Case Study: An Antibody Fv Against a PqqD Family Peptide Modification Chaperone

The target is an archaeal PqqD family peptide modification chaperone, with this sequence: MLFRTGIYFQRPRALGEEHHGGDRVGVLFMVFRKKKAEPSISPERFAKSVPVVNPILKFEEDSNGLITIVVPLSKSSWLGKVVDTPESKKVKLDEIGSKVWKRFDGKTDISAITEWMKKEFMITQREAEISLSLFIRKLMEKRFIALLVPPPKPGTQEALSEIDRLKRELKELEKAYRKKKIDDETYRTLTDRYNRVIADLQKGEPVAEGSRY

The starting antibody Fv, heavy chain then light chain, each numbered sequentially from its own first residue: VH: DVQLQESGPSLVKPSQTLSLTCSVTGDSITSDSWSWIRKFPGNRLEYMGYVEKDGEIIYNPSLKSRISITRDTSKNQYYLDLNSVTTEDTATYYCANSFDGYWGQGTLVTVSA VL: DIVLTQSPATLSVTPGNSVSLSCRASQSVQSLLHWYQQKSHESPRLLIKYADQLASGIPSRFSGSGSGTDFTLSINSVETEDFGMYFCQQLGFRSRTFGGGTKLEIK

Here is the predicted structure of the unmutated complex.
Amino acid sequence: MLFRTGIYFQRPRALGEEHHGGDRVGVLFMVFRKKKAEPSISPERFAKSVPVVNPILKFEEDSNGLITIVVPLSKSSWLGKVVDTPESKKVKLDEIGSKVWKRFDGKTDISAITEWMKKEFMITQREAEISLSLFIRKLMEKRFIALLVPPPKPGTQEALSEIDRLKRELKELEKAYRKKKIDDETYRTLTDRYNRVIADLQKGEPVAEGSRY
Amino acid sequence: DVQLQESGPSLVKPSQTLSLTCSVTGDSITSDSWSWIRKFPGNRLEYMGYVEKDGEIIYNPSLKSRISITRDTSKNQYYLDLNSVTTEDTATYYCANSFDGYWGQGTLVTVSA
Amino acid sequence: DIVLTQSPATLSVTPGNSVSLSCRASQSVQSLLHWYQQKSHESPRLLIKYADQLASGIPSRFSGSGSGTDFTLSINSVETEDFGMYFCQQLGFRSRTFGGGTKLEIK
């Protein structure tokens, strides 16, 4: 199963204001946009990725432990004041999905959740891997979660591809800023984080810079 | 390109042990889960058991008393032993990677005196 | 063990018409269900993986739907090469049981 990450919250400040614990992983990969064809992340990097719940969501838990995800539906106004007439969409998870959802704490990686699933549901390693990846795929398609993917090792081809991607996202970030879709503080904060990640990825050996093809 | 091929006898006498080998090429048997499946006359499919990538073996409970599945990672092969066969064990035997849906061509094993 | 019940046992159809085949599980298998086609003297061919994903090389007239306990394989505009046996298989709870099959035959 292939995953891709990028940036952008709907609404100004969504990325910079709501993240917790992101410094350790060194990434701003929370993504709520339609997929594009992208290089896959390695199985090792996928297994070390951390699922993070979209901070715009709310959820309810009933007396049986079943989770209902509450998706706010909002309408923007032109003049900068958002008037949201609250209407929400509700998505109910089954028993297994509800228990797995509660493991998405923004700190626990996919390999650890997989090990927990084996014991909790008395299933095999491969069954847990497949079941979890299918669930994550569906939740990412609905934009209910994103993956915090560990950065590739510096100097690898994967790192160079990631640097190129981050530079493209910096250009999109500046474009959004010039269109006043994000404020000064959000723009500066995100730009600083992206440049730090790029610098960390560039510390590796430049051997992969040679003739590309 | 994953390929699976069954090998073993086509005729086995009642009360003997049926032994089959699956040879896998194009993938390592330690990278996924690998099954033995049989098809009876009358088009009924039955999973017999499977070996997971970490070596854990899962058997169909209906066969647990007389089935053994093992593997040899250096040969990239896995094996089926079915003890104490009867004519009711006459079937086409398949090895398969069930999650990706790759199957061998199958081997007919007849249990007959 | 999880029992998969396929219906109907036999389905007669004129080529060009569309059909739906049913597979019902005795307990939830979430989306961990494959659909196979098997023609005489051939190995099973994966059509649909994980309830609704079209397998590589399979024509788009095949589609799958469902989750939990109720699953459907749909064939839009049946072609003559589609006749044969169809099986569902569940894959998720330390077992990999098959349904009893549906025979698709020419009307």

Every structure and binding outcome described here comes from a structure prediction model, not from a laboratory measurement.

The first round makes two replacements, heavy K53R in CDR-H2 and light R96H in CDR-L3. Heavy K53 forms a salt bridge with the target's E129 while sitting close to the like-charged R126. Light R96 has only slight contact with the target's E127. Predicted binding is stronger, and the pair is carried forward. Heavy R53 keeps both of K53's relationships, while light H96 gains a hydrogen bond to E127 and the unchanged light Q30 gains one to S131. The new polar contacts may account for the gain, though the two replacements are not separated.

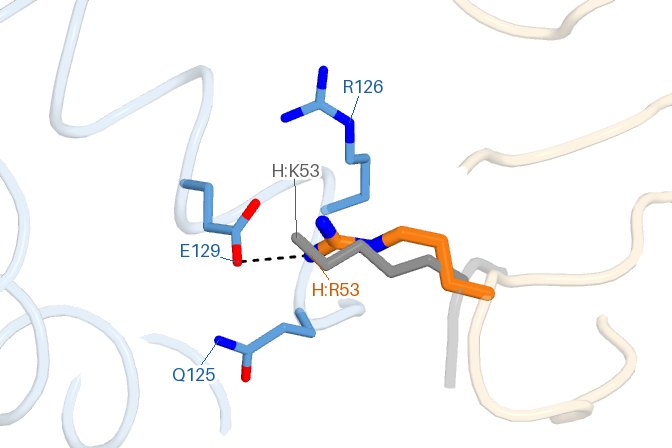
Heavy K53R beside the target's Q125, R126 and E129, with the old side chain in gray, the new one in orange and the target's residues in blue. In every panel, a dashed line is a polar contact in that particular model; the text counts only contacts that most of the models share.

Next come heavy Y50I in CDR-H2 and light H96F in CDR-L3. In the parent sequence, both old residues hydrogen-bond to the target's E127. The pair is predicted to destabilize the complex severely, so the parent sequence stays. Neither I50 nor F96 keeps a steady contact with the target, and heavy I58 no longer rests against T124. A likely reason is that two nonpolar side chains leave the charged E127 without its polar partners.

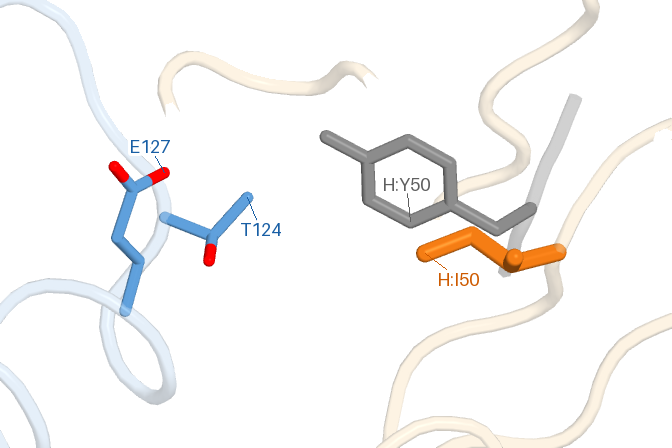
Heavy Y50I, shown with the target's T124 and E127.

The following round pairs heavy R53T in CDR-H2 with light S28G in CDR-L1. Heavy R53 holds the salt bridge to the target's E129, near R126; light S28 is only marginally in reach of D94. The result is predicted to be roughly neutral, and the parent sequence is kept. Heavy T53 gives up the salt bridge but lies against R126, and light G28 makes no steady contact. Heavy E52 now hydrogen-bonds to the backbone of R126, which may offset part of the loss.

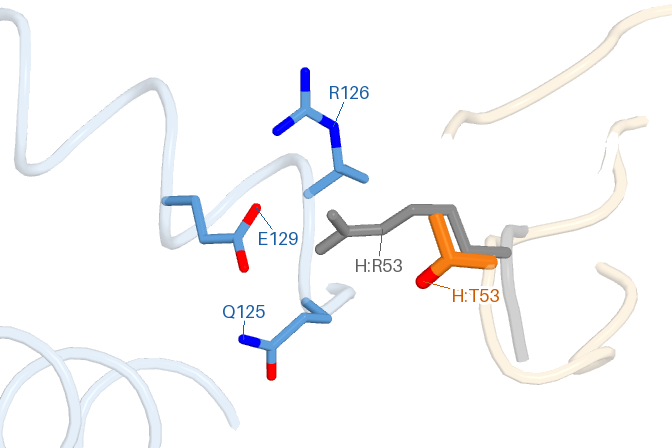
Heavy R53T, shown with the target's Q125, R126 and E129.

Two light-chain replacements follow, L32M in CDR-L1 and S95N in CDR-L3. L32 lies against the target's I130 and S131, and S95 only grazes E127. This pair is predicted to be beneficial and becomes part of the parent sequence. M32 covers the same two target residues as L32 did, and N95 has no steady contact, so their own contacts do not explain the gain. Elsewhere, light S28 now hydrogen-bonds to D94 and the side chain of light R94 to the backbone of M122, while heavy E52 is no longer close to the like-charged E127.

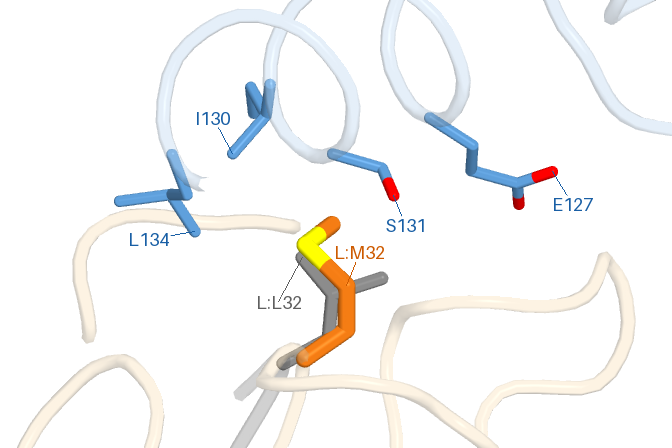
Light L32M, shown with the target's E127, I130, S131 and L134.

The next round changes two neighbors in CDR-H2, heavy Y50K and heavy E52D. Y50 now hydrogen-bonds to both T124 and E127 of the target, and E52 to the backbone of R126. Predicted binding is about the same, and the parent sequence is retained. K50 forms a salt bridge with E127, as its charge would suggest, but D52, with its shorter side chain, has little contact beyond a brush with T124. Light F93 also loses its contacts with I96 and I123, so gains and losses may roughly cancel.

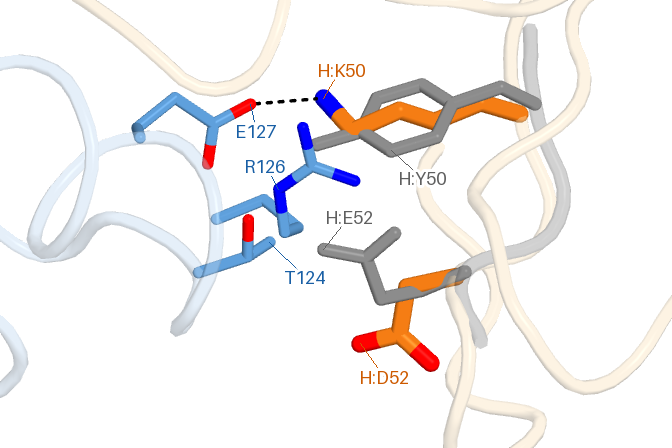
Heavy Y50K and heavy E52D, shown with the target's T124, R126 and E127.

Heavy R53Q in CDR-H2 is then combined with light Y50W in CDR-L2. Heavy R53 bridges to the target's E129, and light Y50 rests against I130 and L134. The pair is predicted to be strongly deleterious and is not kept. The model does not settle on a reliable placement for this variant, so there are no new contacts to interpret. Glutamine's lack of charge and tryptophan's greater bulk are both plausible contributors.

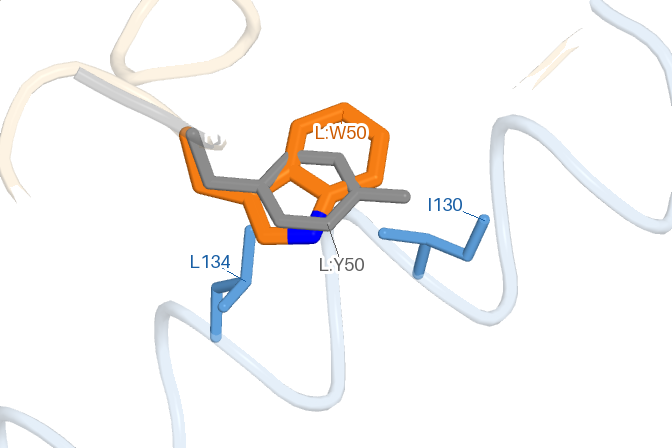
Light Y50W laid onto the earlier design's pose, shown with the target's I130 and L134.

Three replacements come together in the next round: heavy R53A in CDR-H2, heavy F99Y in CDR-H3 and light S28P in CDR-L1. R53 makes the E129 salt bridge, F99 lies against the target's R126, E127 and I130, and S28 hydrogen-bonds to D94. Predicted binding is weaker, and the parent sequence stands. A53 makes no steady contact, P28 is left with a faint touch on D94, and Y99 covers the same three residues as F99. Heavy D32 also loses its salt bridge with R126. The loss of polar and charged contacts probably matters, but the share of each replacement is unknown.

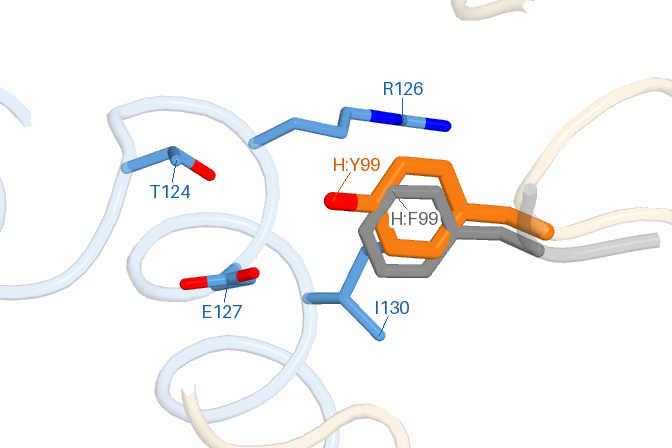
Heavy F99Y, shown with the target's T124, R126, E127 and I130.

The next trio is heavy D32N in CDR-H1 with light G92R and light R94M in CDR-L3. D32 forms a salt bridge with the target's R126. G92 lies at the margin of I123 and E127. The side chain of R94 hydrogen-bonds to the backbone of M122 and lies against I123 and T124, while its own backbone hydrogen-bonds to E127. The trio is predicted to destabilize the complex badly and is dropped. N32 hardly meets R126, R92 finds only loose contacts, and M94 loses the bond to M122. Removing the negative charge opposite R126 is one likely cause among three changes.

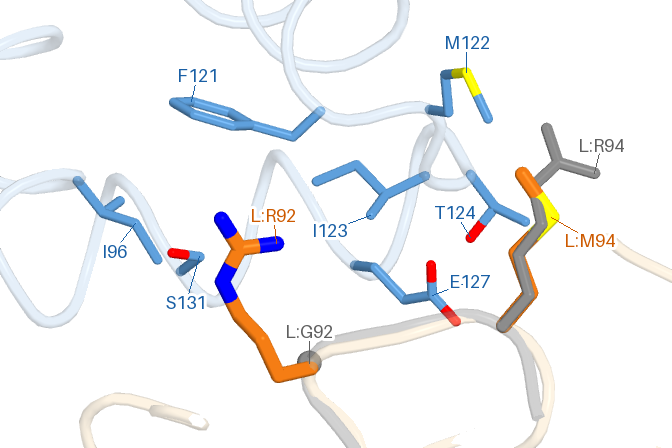
Light R94M and light G92R, shown with the target's I96, F121, M122, I123, T124, E127 and S131.

Light Q30V in CDR-L1 and light G92K in CDR-L3 are tried next. Q30 rests against the target's I96 and hydrogen-bonds to S131; G92 has slight contact with I123 and E127. Predicted binding is far weaker, and the parent sequence remains. The whole binder shifts on the target: V30 now lies near L2, K92 only skims E127, and heavy Y50 loses its bond to E127. Valine cannot replace glutamine's hydrogen bond, but with the pose moved, neither replacement can be singled out.

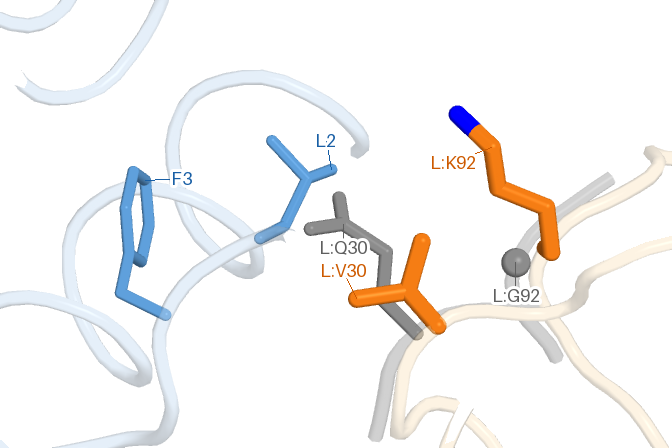
Light Q30V and light G92K, with the old binder laid onto the new pose, shown with the target's L2 and F3.

Another round combines heavy E52D in CDR-H2 with light Q30G and light M32L in CDR-L1. E52 hydrogen-bonds to the backbone of the target's R126, Q30 contacts I96 and S131, and M32 lies against I130 and S131. The combination is predicted to be strongly deleterious and is set aside. Again the predicted placement is too uncertain to read contacts from. Glycine removes the whole side chain at position 30, a plausible but unisolated cause.

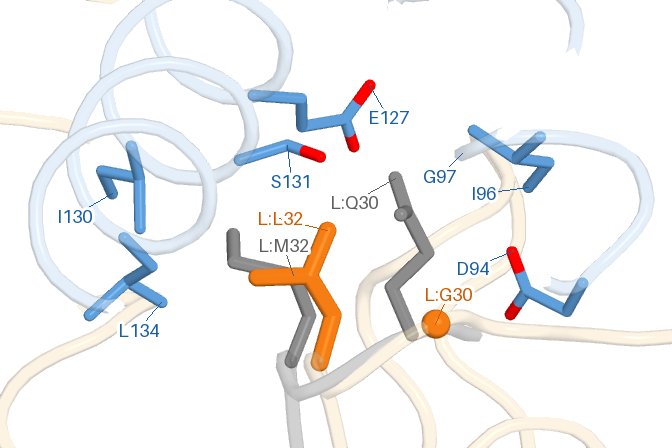
Light M32L and light Q30G, shown with the target's D94, I96, G97, E127, I130, S131 and L134.

Heavy F99Y in CDR-H3 returns, now with light F93L in CDR-L3. F99 lies against the target's R126, E127 and I130, and light F93 against I96 and I123. The pair is predicted to weaken binding, so the parent sequence is unchanged. Y99 again keeps all of F99's contacts, whereas L93 is reduced to slight ones. The loss of an aromatic ring beside I96 and I123 is a reasonable suspect.

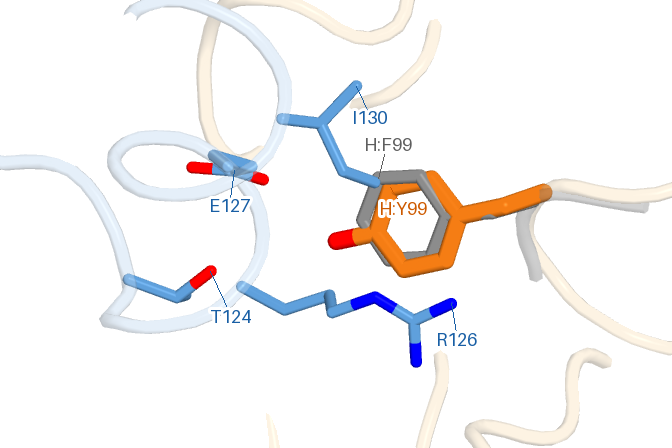
Heavy F99Y, shown with the target's T124, R126, E127 and I130.

Three more replacements follow: heavy S33G in CDR-H1, heavy I58V in CDR-H2 and light G92M in CDR-L3. S33 makes slight contact with the target's R126, I58 rests against T124, and G92 lies at the edge of I123 and E127. Together they are predicted to stabilize the complex, and they join the parent sequence. G33 changes little, and V58 keeps only a light touch on T124, but M92 settles against I96 and S131. Heavy E52 also gains a salt bridge with R126. The added nonpolar surface of M92 against I96 probably helps.

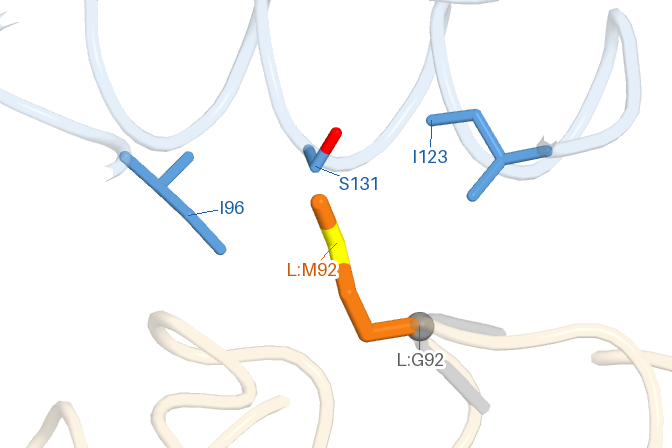
Light G92M, shown with the target's I96, I123 and S131.

The next round alters only the light chain: S28T in CDR-L1, Y50F in CDR-L2 and F93L in CDR-L3. S28 hydrogen-bonds to the target's D94, Y50 lies against I130 and L134, and F93 against I123. The trio is predicted to be deleterious and is not adopted. All three new residues keep the old contacts, and T28 even adds some with D94 and I96. The losses lie elsewhere: heavy E52 no longer bridges to R126, and light S31 loses its hydrogen bond to K138. Why these follow is not clear from the contacts.

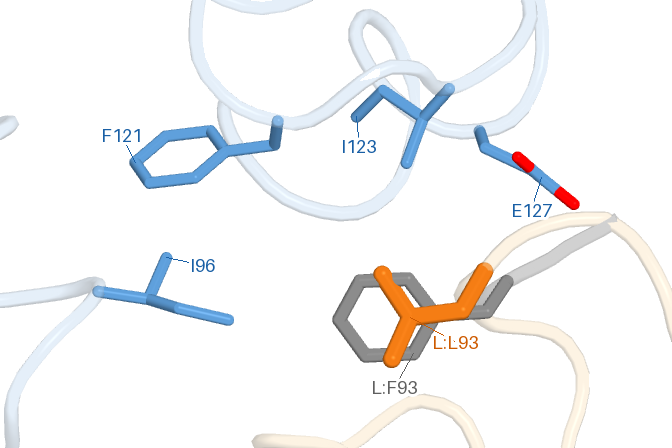
Light F93L, shown with the target's I96, F121, I123 and E127.

Light S28R in CDR-L1 is then paired with light L91T in CDR-L3. S28 hydrogen-bonds to the target's D94, and L91 makes slight contact with E127. Predicted binding is far weaker, and the parent sequence is kept. No dependable placement emerges, so the contacts cannot explain the result. Arginine's positive charge would be expected to suit D94, which shows that matching charge alone does not secure a good prediction.

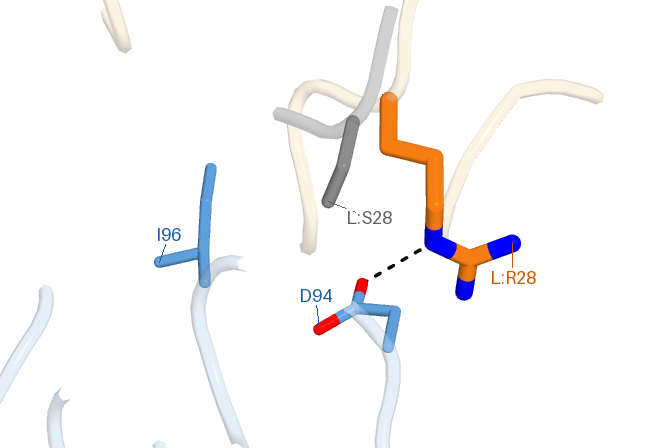
Light S28R, shown with the target's D94 and I96.

The best design overall is therefore the one reached with heavy S33G, heavy I58V and light G92M, which also carries heavy K53R and light R96H, L32M and S95N. Its predicted binding is far stronger than the starting design's.

The best design, heavy chain then light chain: VH: DVQLQESGPSLVKPSQTLSLTCSVTGDSITSDGWSWIRKFPGNRLEYMGYVERDGEIVYNPSLKSRISITRDTSKNQYYLDLNSVTTEDTATYYCANSFDGYWGQGTLVTVSA VL: DIVLTQSPATLSVTPGNSVSLSCRASQSVQSMLHWYQQKSHESPRLLIKYADQLASGIPSRFSGSGSGTDFTLSINSVETEDFGMYFCQQLMFRNHTFGGGTKLEIK

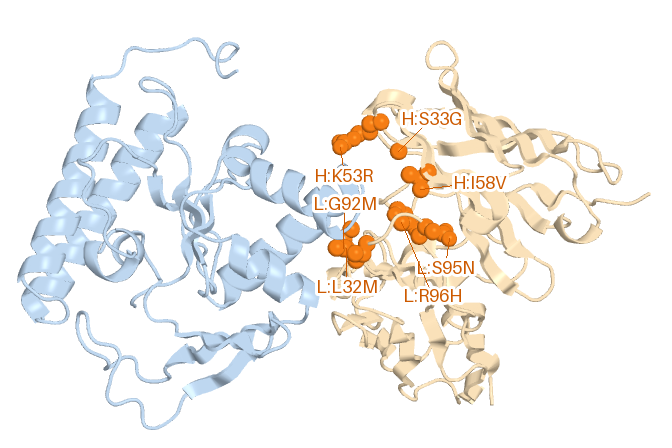
The whole final complex, with the target in pale blue, the binder in pale orange and the side chains that differ from the start as orange spheres.

Taken together, the predictions favor a binder that answers the target's charged residues with polar or charged partners and covers its nonpolar patches with well-fitted side chains. On the heavy chain, they favor an acid at 32 and at 52 facing R126, and arginine at 53 facing E129. Threonine at 53 is tolerated in one pairing, while alanine and glutamine appear only in losing combinations. Position 50 needs a group that can engage E127: tyrosine or lysine serves, isoleucine does not appear to. Phenylalanine at 99 is the safer choice, since tyrosine is in two weaker variants despite equal contacts.

On the light chain, the predictions favor glutamine at 30, methionine at 32, tyrosine at 50 and phenylalanine at 93, around I96, I123, I130 and L134. At 92, methionine is in a winning set, while arginine and lysine are in losing ones, so a flexible nonpolar side chain looks preferable to a positive charge. Histidine at 96 offers E127 a hydrogen bond that phenylalanine cannot. Serine at 28 suits D94; glycine is tolerated before that bond forms, but proline, threonine and arginine all occur in weaker variants. Most of these replacements were tried in company, so each preference is a lead to test singly, not a settled rule.